# Designing a nanobody against a Nocardia IPT/TIG domain

The target is an IPT/TIG domain-containing protein from Nocardia.

Target sequence: MAPVLTSLSPASGPATTFSSVVITGSGFSNVGPLSVFFGTKATTFTIDSDTQITAISPTGTGTVQVTVKAELDGTSNGLPFTYV

Starting nanobody, numbered sequentially along the chain: QVQLQESGGGLVQPGGSLRLSCAASGFTFSDYAVYWVRQAPEKGLEWVSTIEGKDGKPYYKDSVKGRFTVSRDNAKNTLYLQMNSLKPEDAAQYYCARNSEYYDEDYYRGQGTQVTVSS

Predicted structure:
């Protein structure tokens, strides 16, 4: 069953630096290979629990969709992250 | 190019032990979580265990917790799975795996190593 995302904290961040984003949802533990994407590129993250991931926002522009892909269970819904 | 090669499978009796190894190359091993997944005949792939990169935090499927131990040696680019108290339901082809780099890429896994448990 694919992961589900419910919120980002924060949902915006600097375009030119890295910052920490807490992703809240479900289905993050007990799954096979997992990736966090800001748009099309994977980023560094830690699985905190089945309901929380801490990720590092990459640099970028505009608004992108944040997704969590579980290779054996599918890709989550997207949540918008806006670069300021 | 990312390569993963599993070894150490074999035939054991119920209650027996095996240690699987996975040799990794083509990427900075310590930067990535690595996974054990398995597939029994006529079944889909099933997650077994994960070990995080530099800090080595392990995660386990509930049915193997307390029986299986995942570990890594970042200096040797090697992932291990110590399997104790093996049960017939553990029989499967075991693969080590790593996540994809980009949204539309497939994840990586090796050819697998077979674990057979006689009942």
């Amino acid at each position: 069953m694919a992961p589900v995302l419910t919120s980002l904290s924060p949902a915006s961040g600097p375009a030119t630096t890295f910052s920490s984003v807490v992703i809240t949802g479900s289905g993050f533990s007990n799954v096979g290979p997992l990736s966090v994407f800001f748009g099309t590129k994977a980023t560094t993250f830690t699985i905190d629990s089945d309901t929380q991931i801490t990720a590092i926002s990459p640099t970028g522009t505009g608004t992108v969709q944040v997704t969590v892909k579980a290779e054996l269970d599918g890709t989550s819904n997207g949540l918008p992250f806006t670069y300021v | 190019q990312v390569q993963l090669q599993e070894s150490g499978g074999g035939l054991v009796q119920p209650g027996g032990s095996l240690r699987l190894s996975c040799a990794a190359s083509g990427f900075t091993f310590s930067d990535y979580a690595v996974y054990w997944v398995r597939q029994a005949p006529e079944k889909g792939l099933e997650w077994v265990s994960t070990i995080e990169g530099k800090d080595g935090k392990p995660y386990y499927k509930d049915s193997v917790k307390g029986r299986f131990t995942v570990s890594r040696d970042n200096a040797k680019n090697t992932l291990y799975l110590q399997m104790n108290s093996l049960k017939p339901e553990d029989a499967a082809q075991y693969y080590c795996a790593r996540n994809s780099e980009y949204y539309d890429e497939d994840y990586y896994r090796g050819q697998g190593t077979q674990v057979t448990v006689s009942s």

All structures and binding outcomes here are computed predictions, untested by experiment.

## Contacts with the target's Leu34 strand

Problem: The binder's Asn99, in CDR3, hydrogen-bonds to the target's Ser35 and Leu34 backbone. What does N99D do to predicted binding?

Solution: It greatly impairs predicted binding, leaving no reliable bound model. Aspartate keeps the shape but cannot donate a side-chain hydrogen bond, and target Glu71 may repel its charge.

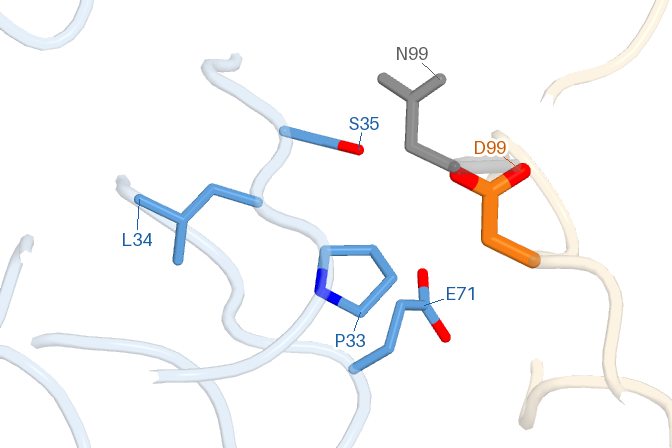
N99D, with the old side chain gray, the new one orange, and target Pro33, Leu34, Ser35 and Glu71 blue. In every panel, a dashed line is a polar contact in that particular model; the discussion ignores those that don't recur across predictions.

Problem: What's the likely effect of N99F, which replaces that same hydrogen-bonding asparagine with an aromatic ring?

Solution: Likely a large loss in binding. The binder's placement becomes uncertain, perhaps because phenylalanine is too bulky here and offers target Ser35 no polar partner.

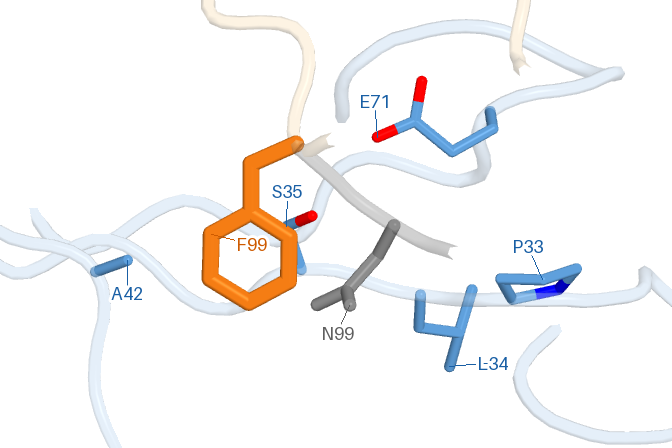
N99F beside target Leu34, Ser35 and Glu71.

Problem: The binder's Tyr35, in CDR1, rests against target Gly32 and Pro33 and hydrogen-bonds to the Leu34 backbone. Would Y35I be expected to raise or lower binding?

Solution: Lower it sharply, most likely. No convincing complex emerges. Isoleucine lacks both the flat ring and the hydroxyl that seem to suit this exposed backbone.

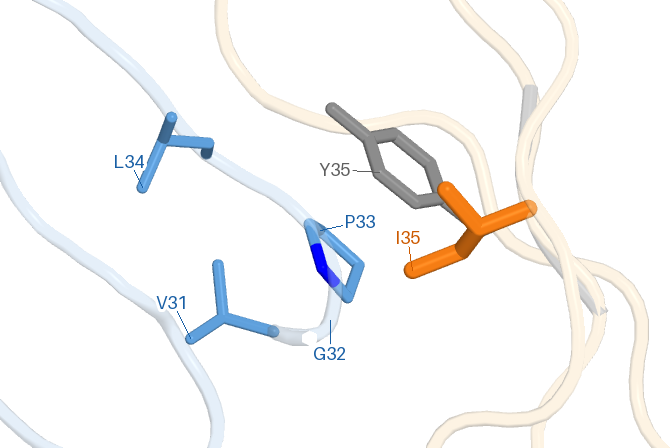
Y35I overlaid on the earlier pose, near target Gly32, Pro33 and Leu34.

## The CDR3 aromatic residues

Problem: The binder's Tyr102 grazes target Phe37 and Thr40, while its Tyr107 lies against target Pro33 and Glu71. Is Y102W+Y107H better, worse or the same for predicted binding?

Solution: Worse, by prediction, with no dependable binding orientation. Tryptophan may crowd its site, or histidine may cover the proline poorly; the two effects cannot be separated.

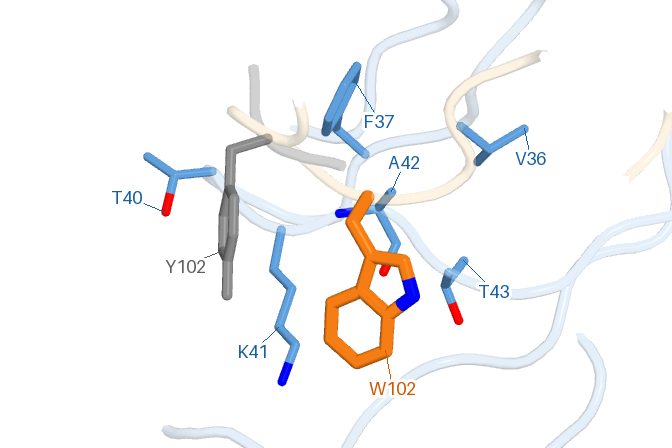
Y102W overlaid on the earlier pose, near target Phe37 and Thr40.

Problem: The binder's Tyr103 contacts target Phe37, Thr40 and Thr75, and its backbone hydrogen-bonds to target Lys69 and the Thr40 backbone. What does Y103D do to modelled binding?

Solution: It severely impairs modelled binding, and the contacts become uncertain. A short, charged side chain probably cannot replace aromatic packing against target Phe37.

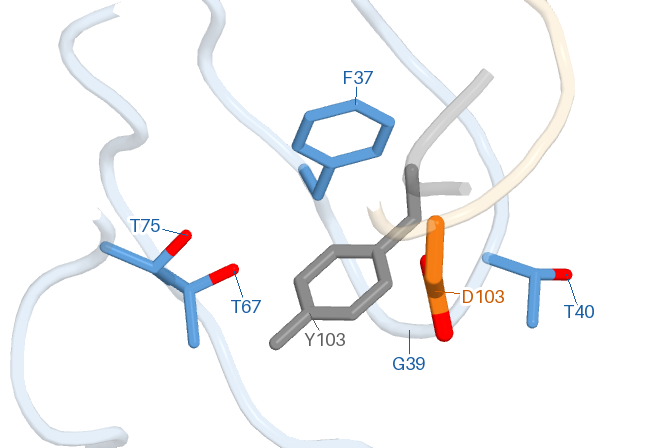
Y103D beside target Phe37, Thr40 and Thr75.

Problem: What's the likely effect of Y107R, which exchanges the ring against target Pro33 and Glu71 for a positive side chain?

Solution: Likely a loss in binding, with no settled pose. Arginine could pair with the glutamate, but that apparently does not compensate for the ring.

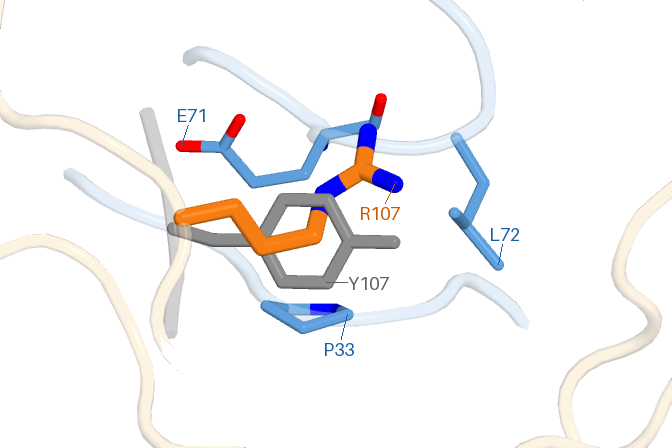
Y107R overlaid on the earlier pose, near target Pro33, Glu71 and Leu72.

## CDR2 and the base of CDR3

Problem: The binder's Lys57, in CDR2, has no consistent target contact. Would K57L be expected to raise or lower binding?

Solution: Lower it, most likely. The complex is no longer modelled reliably, which the contacts do not explain.

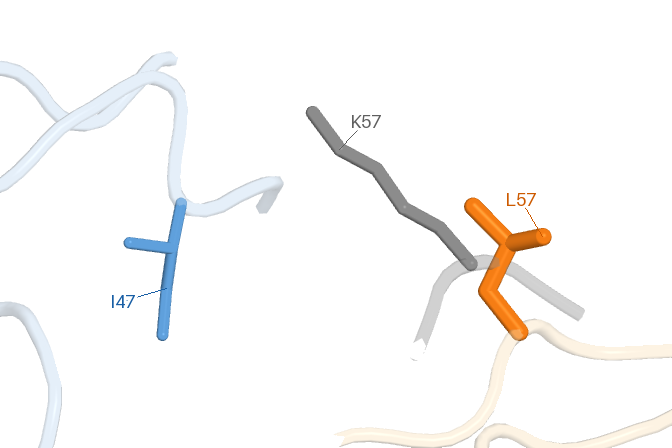
K57L beside target Ile47.

Problem: The binder's Tyr59, in CDR2, hydrogen-bonds to the target's Ile47 backbone, and its Ala97, in CDR3, brushes target Pro33. Is Y59I+A97G better, worse or the same?

Solution: Predicted to be worse, with the placement unresolved. Losing the tyrosine's hydrogen bond or loosening the base of CDR3 could each contribute.

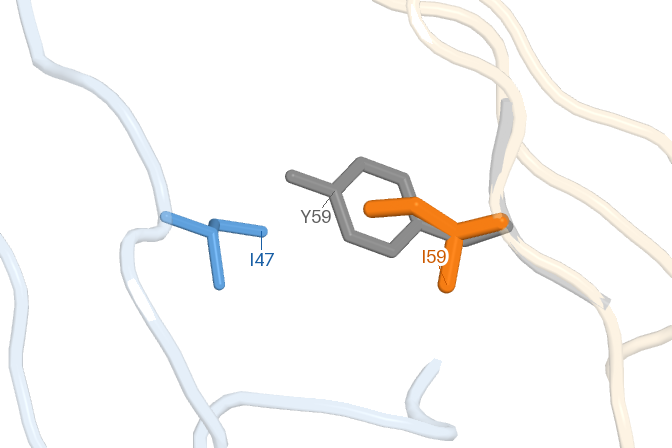
Y59I overlaid on the earlier pose, near target Ile47.

## Around the target's Glu71 and Pro33

Problem: The binder's Ser100, in CDR3, hydrogen-bonds to target Glu71. What is S100G expected to do to binding?

Solution: It impairs predicted binding, and no clear pose remains. Besides removing the hydroxyl, glycine may make this part of the loop too flexible.

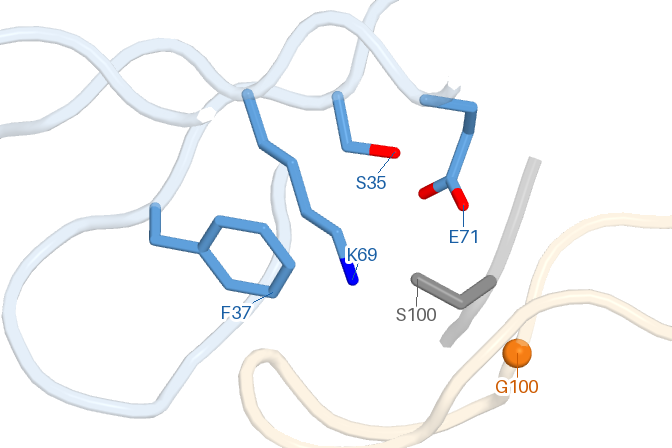
S100G beside target Ser35, Lys69 and Glu71.

Problem: What's the likely effect of S100E, at that same contact with target Glu71?

Solution: Likely a loss in binding, without a trustworthy complex. The longer, negative side chain may be repelled by Glu71, despite target Lys69 nearby.

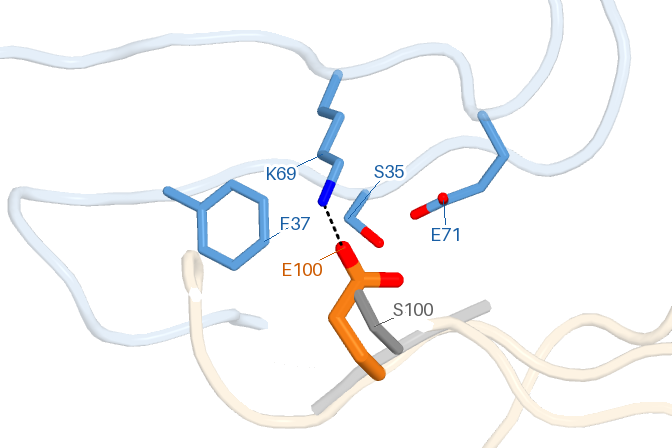
S100E beside target Ser35, Lys69 and Glu71.

Problem: The binder's Asp106, in CDR3, makes no lasting target contact. Would S100G+D106S, which also removes the serine bonded to target Glu71, be expected to raise or lower binding?

Solution: Lower it greatly, most likely, leaving the interface undefined. The drop exceeds that of S100G alone, so D106S seems to add harm here, perhaps through loop shape.

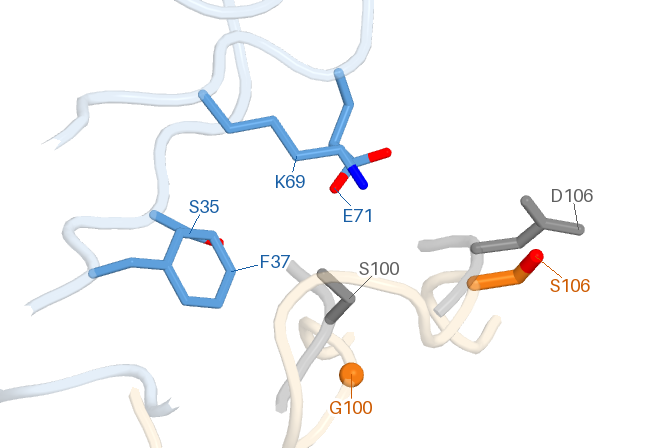
S100G+D106S beside target Ser35, Lys69 and Glu71.

Problem: Y107D puts an acid in place of the ring against target Pro33 and Glu71. Is this design better, worse or the same?

Solution: Worse, as modelled, with no credible bound arrangement. Aspartate probably gives up the packing while bringing like charges together.

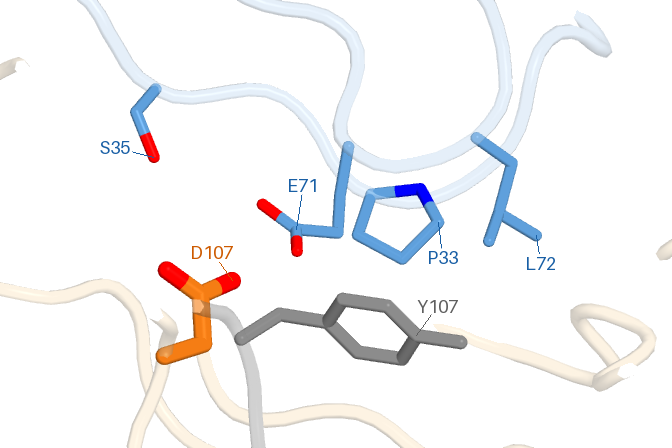
Y107D beside target Pro33, Glu71 and Leu72.

Problem: What is Y35M expected to do to binding, given that the binder's Tyr35 covers target Gly32 and Pro33 and bonds to the Leu34 backbone?

Solution: It impairs predicted binding, and the pose is doubtful. Flexible methionine may fit more easily than isoleucine, but supplies neither ring nor hydroxyl. The starting nanobody remains the best design so far.

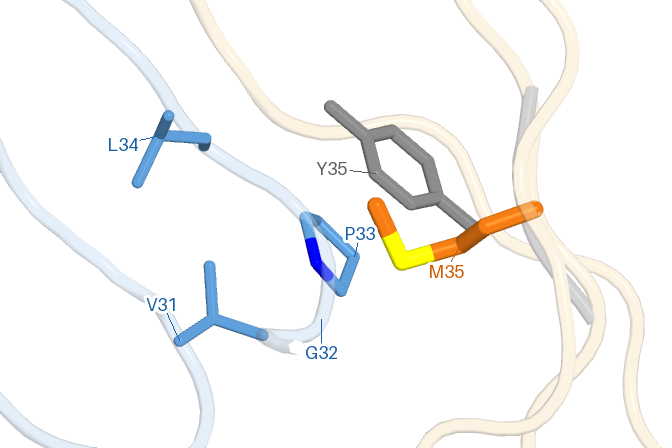
Y35M overlaid on the earlier pose, near target Gly32, Pro33 and Leu34.

Problem: In the binder's CDR3, Glu101 lightly touches target Phe37 and Ala42, while Asp106 has no regular partner on the target. What's the likely effect of E101P+D106G?

Solution: Likely a gain in binding, and both mutations are kept. Pro101 retains the light contacts, and Gly106 grazes target Glu71, which loses its bond to binder Ser100. The binder's framework Trp47 gains packing against target Ser29, and its Glu52 against target Thr46 and Ile47. A reshaped, less negative loop may seat the binder better, though neither mutation can be credited alone.

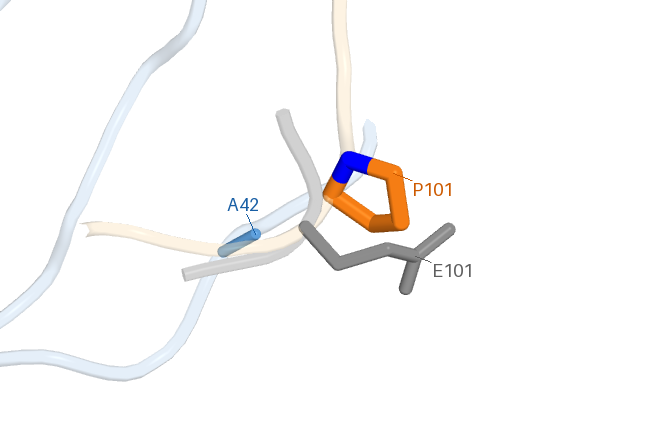
E101P beside target Ala42.

Problem: The binder's Tyr35 still engages target Gly32, Pro33 and Leu34. Its Tyr103 lies against target Phe37 and makes a backbone hydrogen bond to target Lys69. Relative to the best design so far, would Y35R+Y103R be expected to raise or lower binding?

Solution: Lower it steeply, most likely, so the pair is discarded. The binder cannot be placed reliably, plausibly because two aromatic contacts give way to flexible, charged chains.

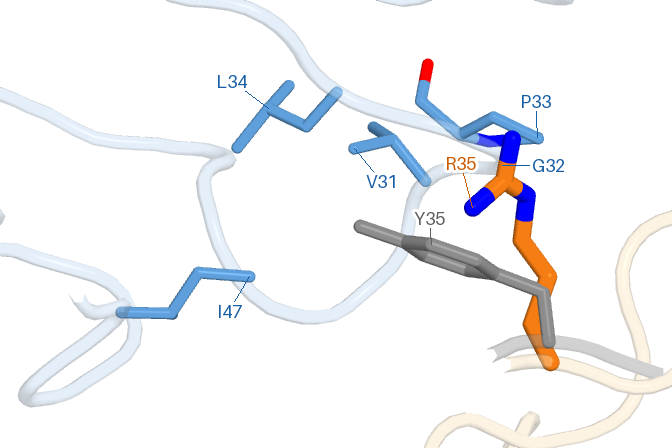
Y35R overlaid on the earlier pose, near target Gly32, Pro33 and Leu34.

Problem: The binder's Tyr107 now sits against target Pro33, Glu71 and Leu72. Is Y107F better, worse or the same as the best design so far?

Solution: Better, by prediction, and it is carried forward. Phenylalanine keeps the same partners. The hydroxyl seems dispensable, and a less polar ring may be easier to bury beside proline and leucine.

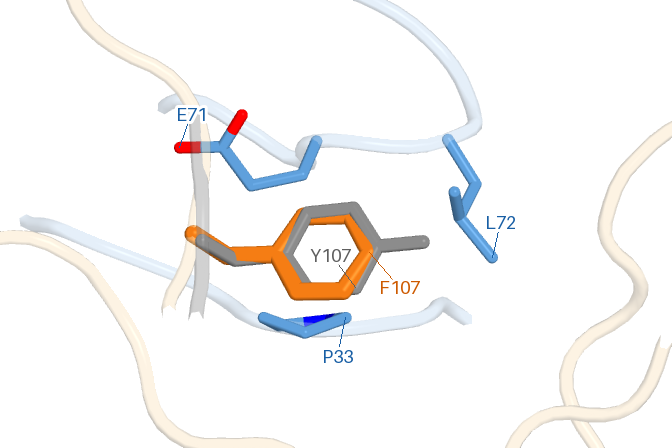
Y107F beside target Pro33, Glu71 and Leu72.

Problem: F107L swaps that ring against target Pro33, Glu71 and Leu72 for a branched hydrophobic side chain. What does it do to modelled binding?

Solution: It greatly impairs predicted binding, so Phe107 stays. Leucine meets Pro33 and Glu71 but misses Leu72. Binder Tyr35 and Trp47 lose their hydrogen bonds to the target backbone, and Trp47 trades target Ser29 for Pro33. Hydrophobicity alone seems insufficient; the ring's reach may keep the wider interface aligned.

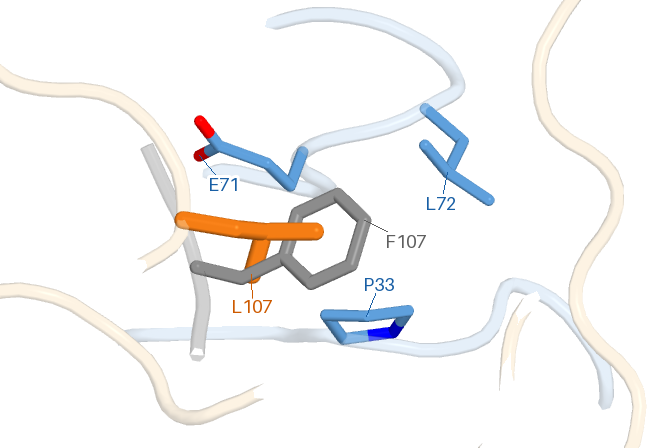
F107L beside target Pro33, Glu71 and Leu72.

## Along the target's Ile47 strand

Problem: The binder's Glu52, in CDR2, contacts target Thr46 and Ile47 and hydrogen-bonds to the Ile47 backbone. What's the likely effect of E52N?

Solution: Likely a large gain in binding, and the mutation is kept. Asn52 preserves those contacts, and binder Tyr59 gains a hydrogen bond to the target's Ser49 backbone. Binder Trp47 and Asn99 lose theirs to the backbones of target Val31 and Leu34, respectively. A short, neutral amide that both donates and accepts hydrogen bonds may suit this strand, which carries the acidic Asp48.

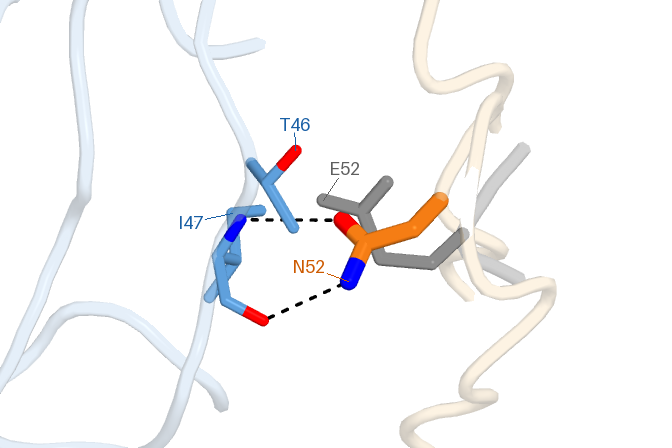
E52N beside target Thr46 and Ile47.

## The whole interface

The best design overall carries E52N+E101P+D106G+Y107F and is predicted to bind far better than the start, with a confidently modelled interface.

Final sequence: QVQLQESGGGLVQPGGSLRLSCAASGFTFSDYAVYWVRQAPEKGLEWVSTINGKDGKPYYKDSVKGRFTVSRDNAKNTLYLQMNSLKPEDAAQYYCARNSPYYDEGFYRGQGTQVTVSS

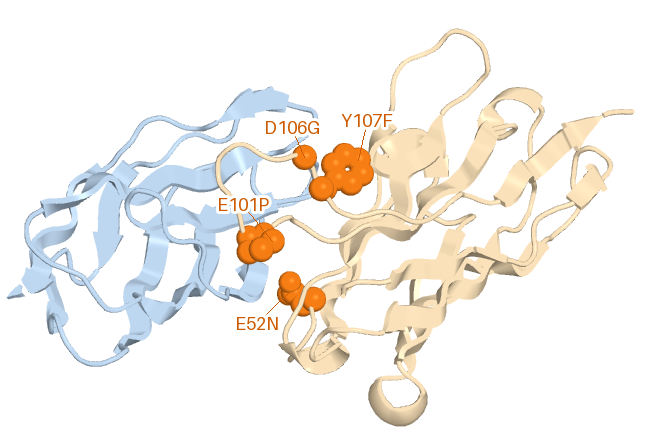
The final complex, with the target pale blue, the binder pale orange and the mutated side chains as orange spheres.

The predictions favor binder rings against this target: Tyr35 over Gly32 and Pro33, Tyr103 on Phe37, and Phe107 across Pro33, Glu71 and Leu72. Framework Leu45 and Trp47, never varied, add packing against target Leu72 and the Ser29–Gly32 loop.

They also favor neutral hydrogen-bonding residues along the target's strands: binder Asn52 and Tyr59 beside Thr46–Ser49, and binder Asn99 and Ser100 at Ser35. The binder's Lys57, which ends up bonded to the target's Asp48 backbone, is worth keeping, as is its Pro101 and Gly106 pair.

They disfavor replacing the binder's contact rings with aliphatic or charged side chains, placing acids at its positions 99, 100 or 107 near target Glu71, and putting a bulky ring at 99 or glycine at 100.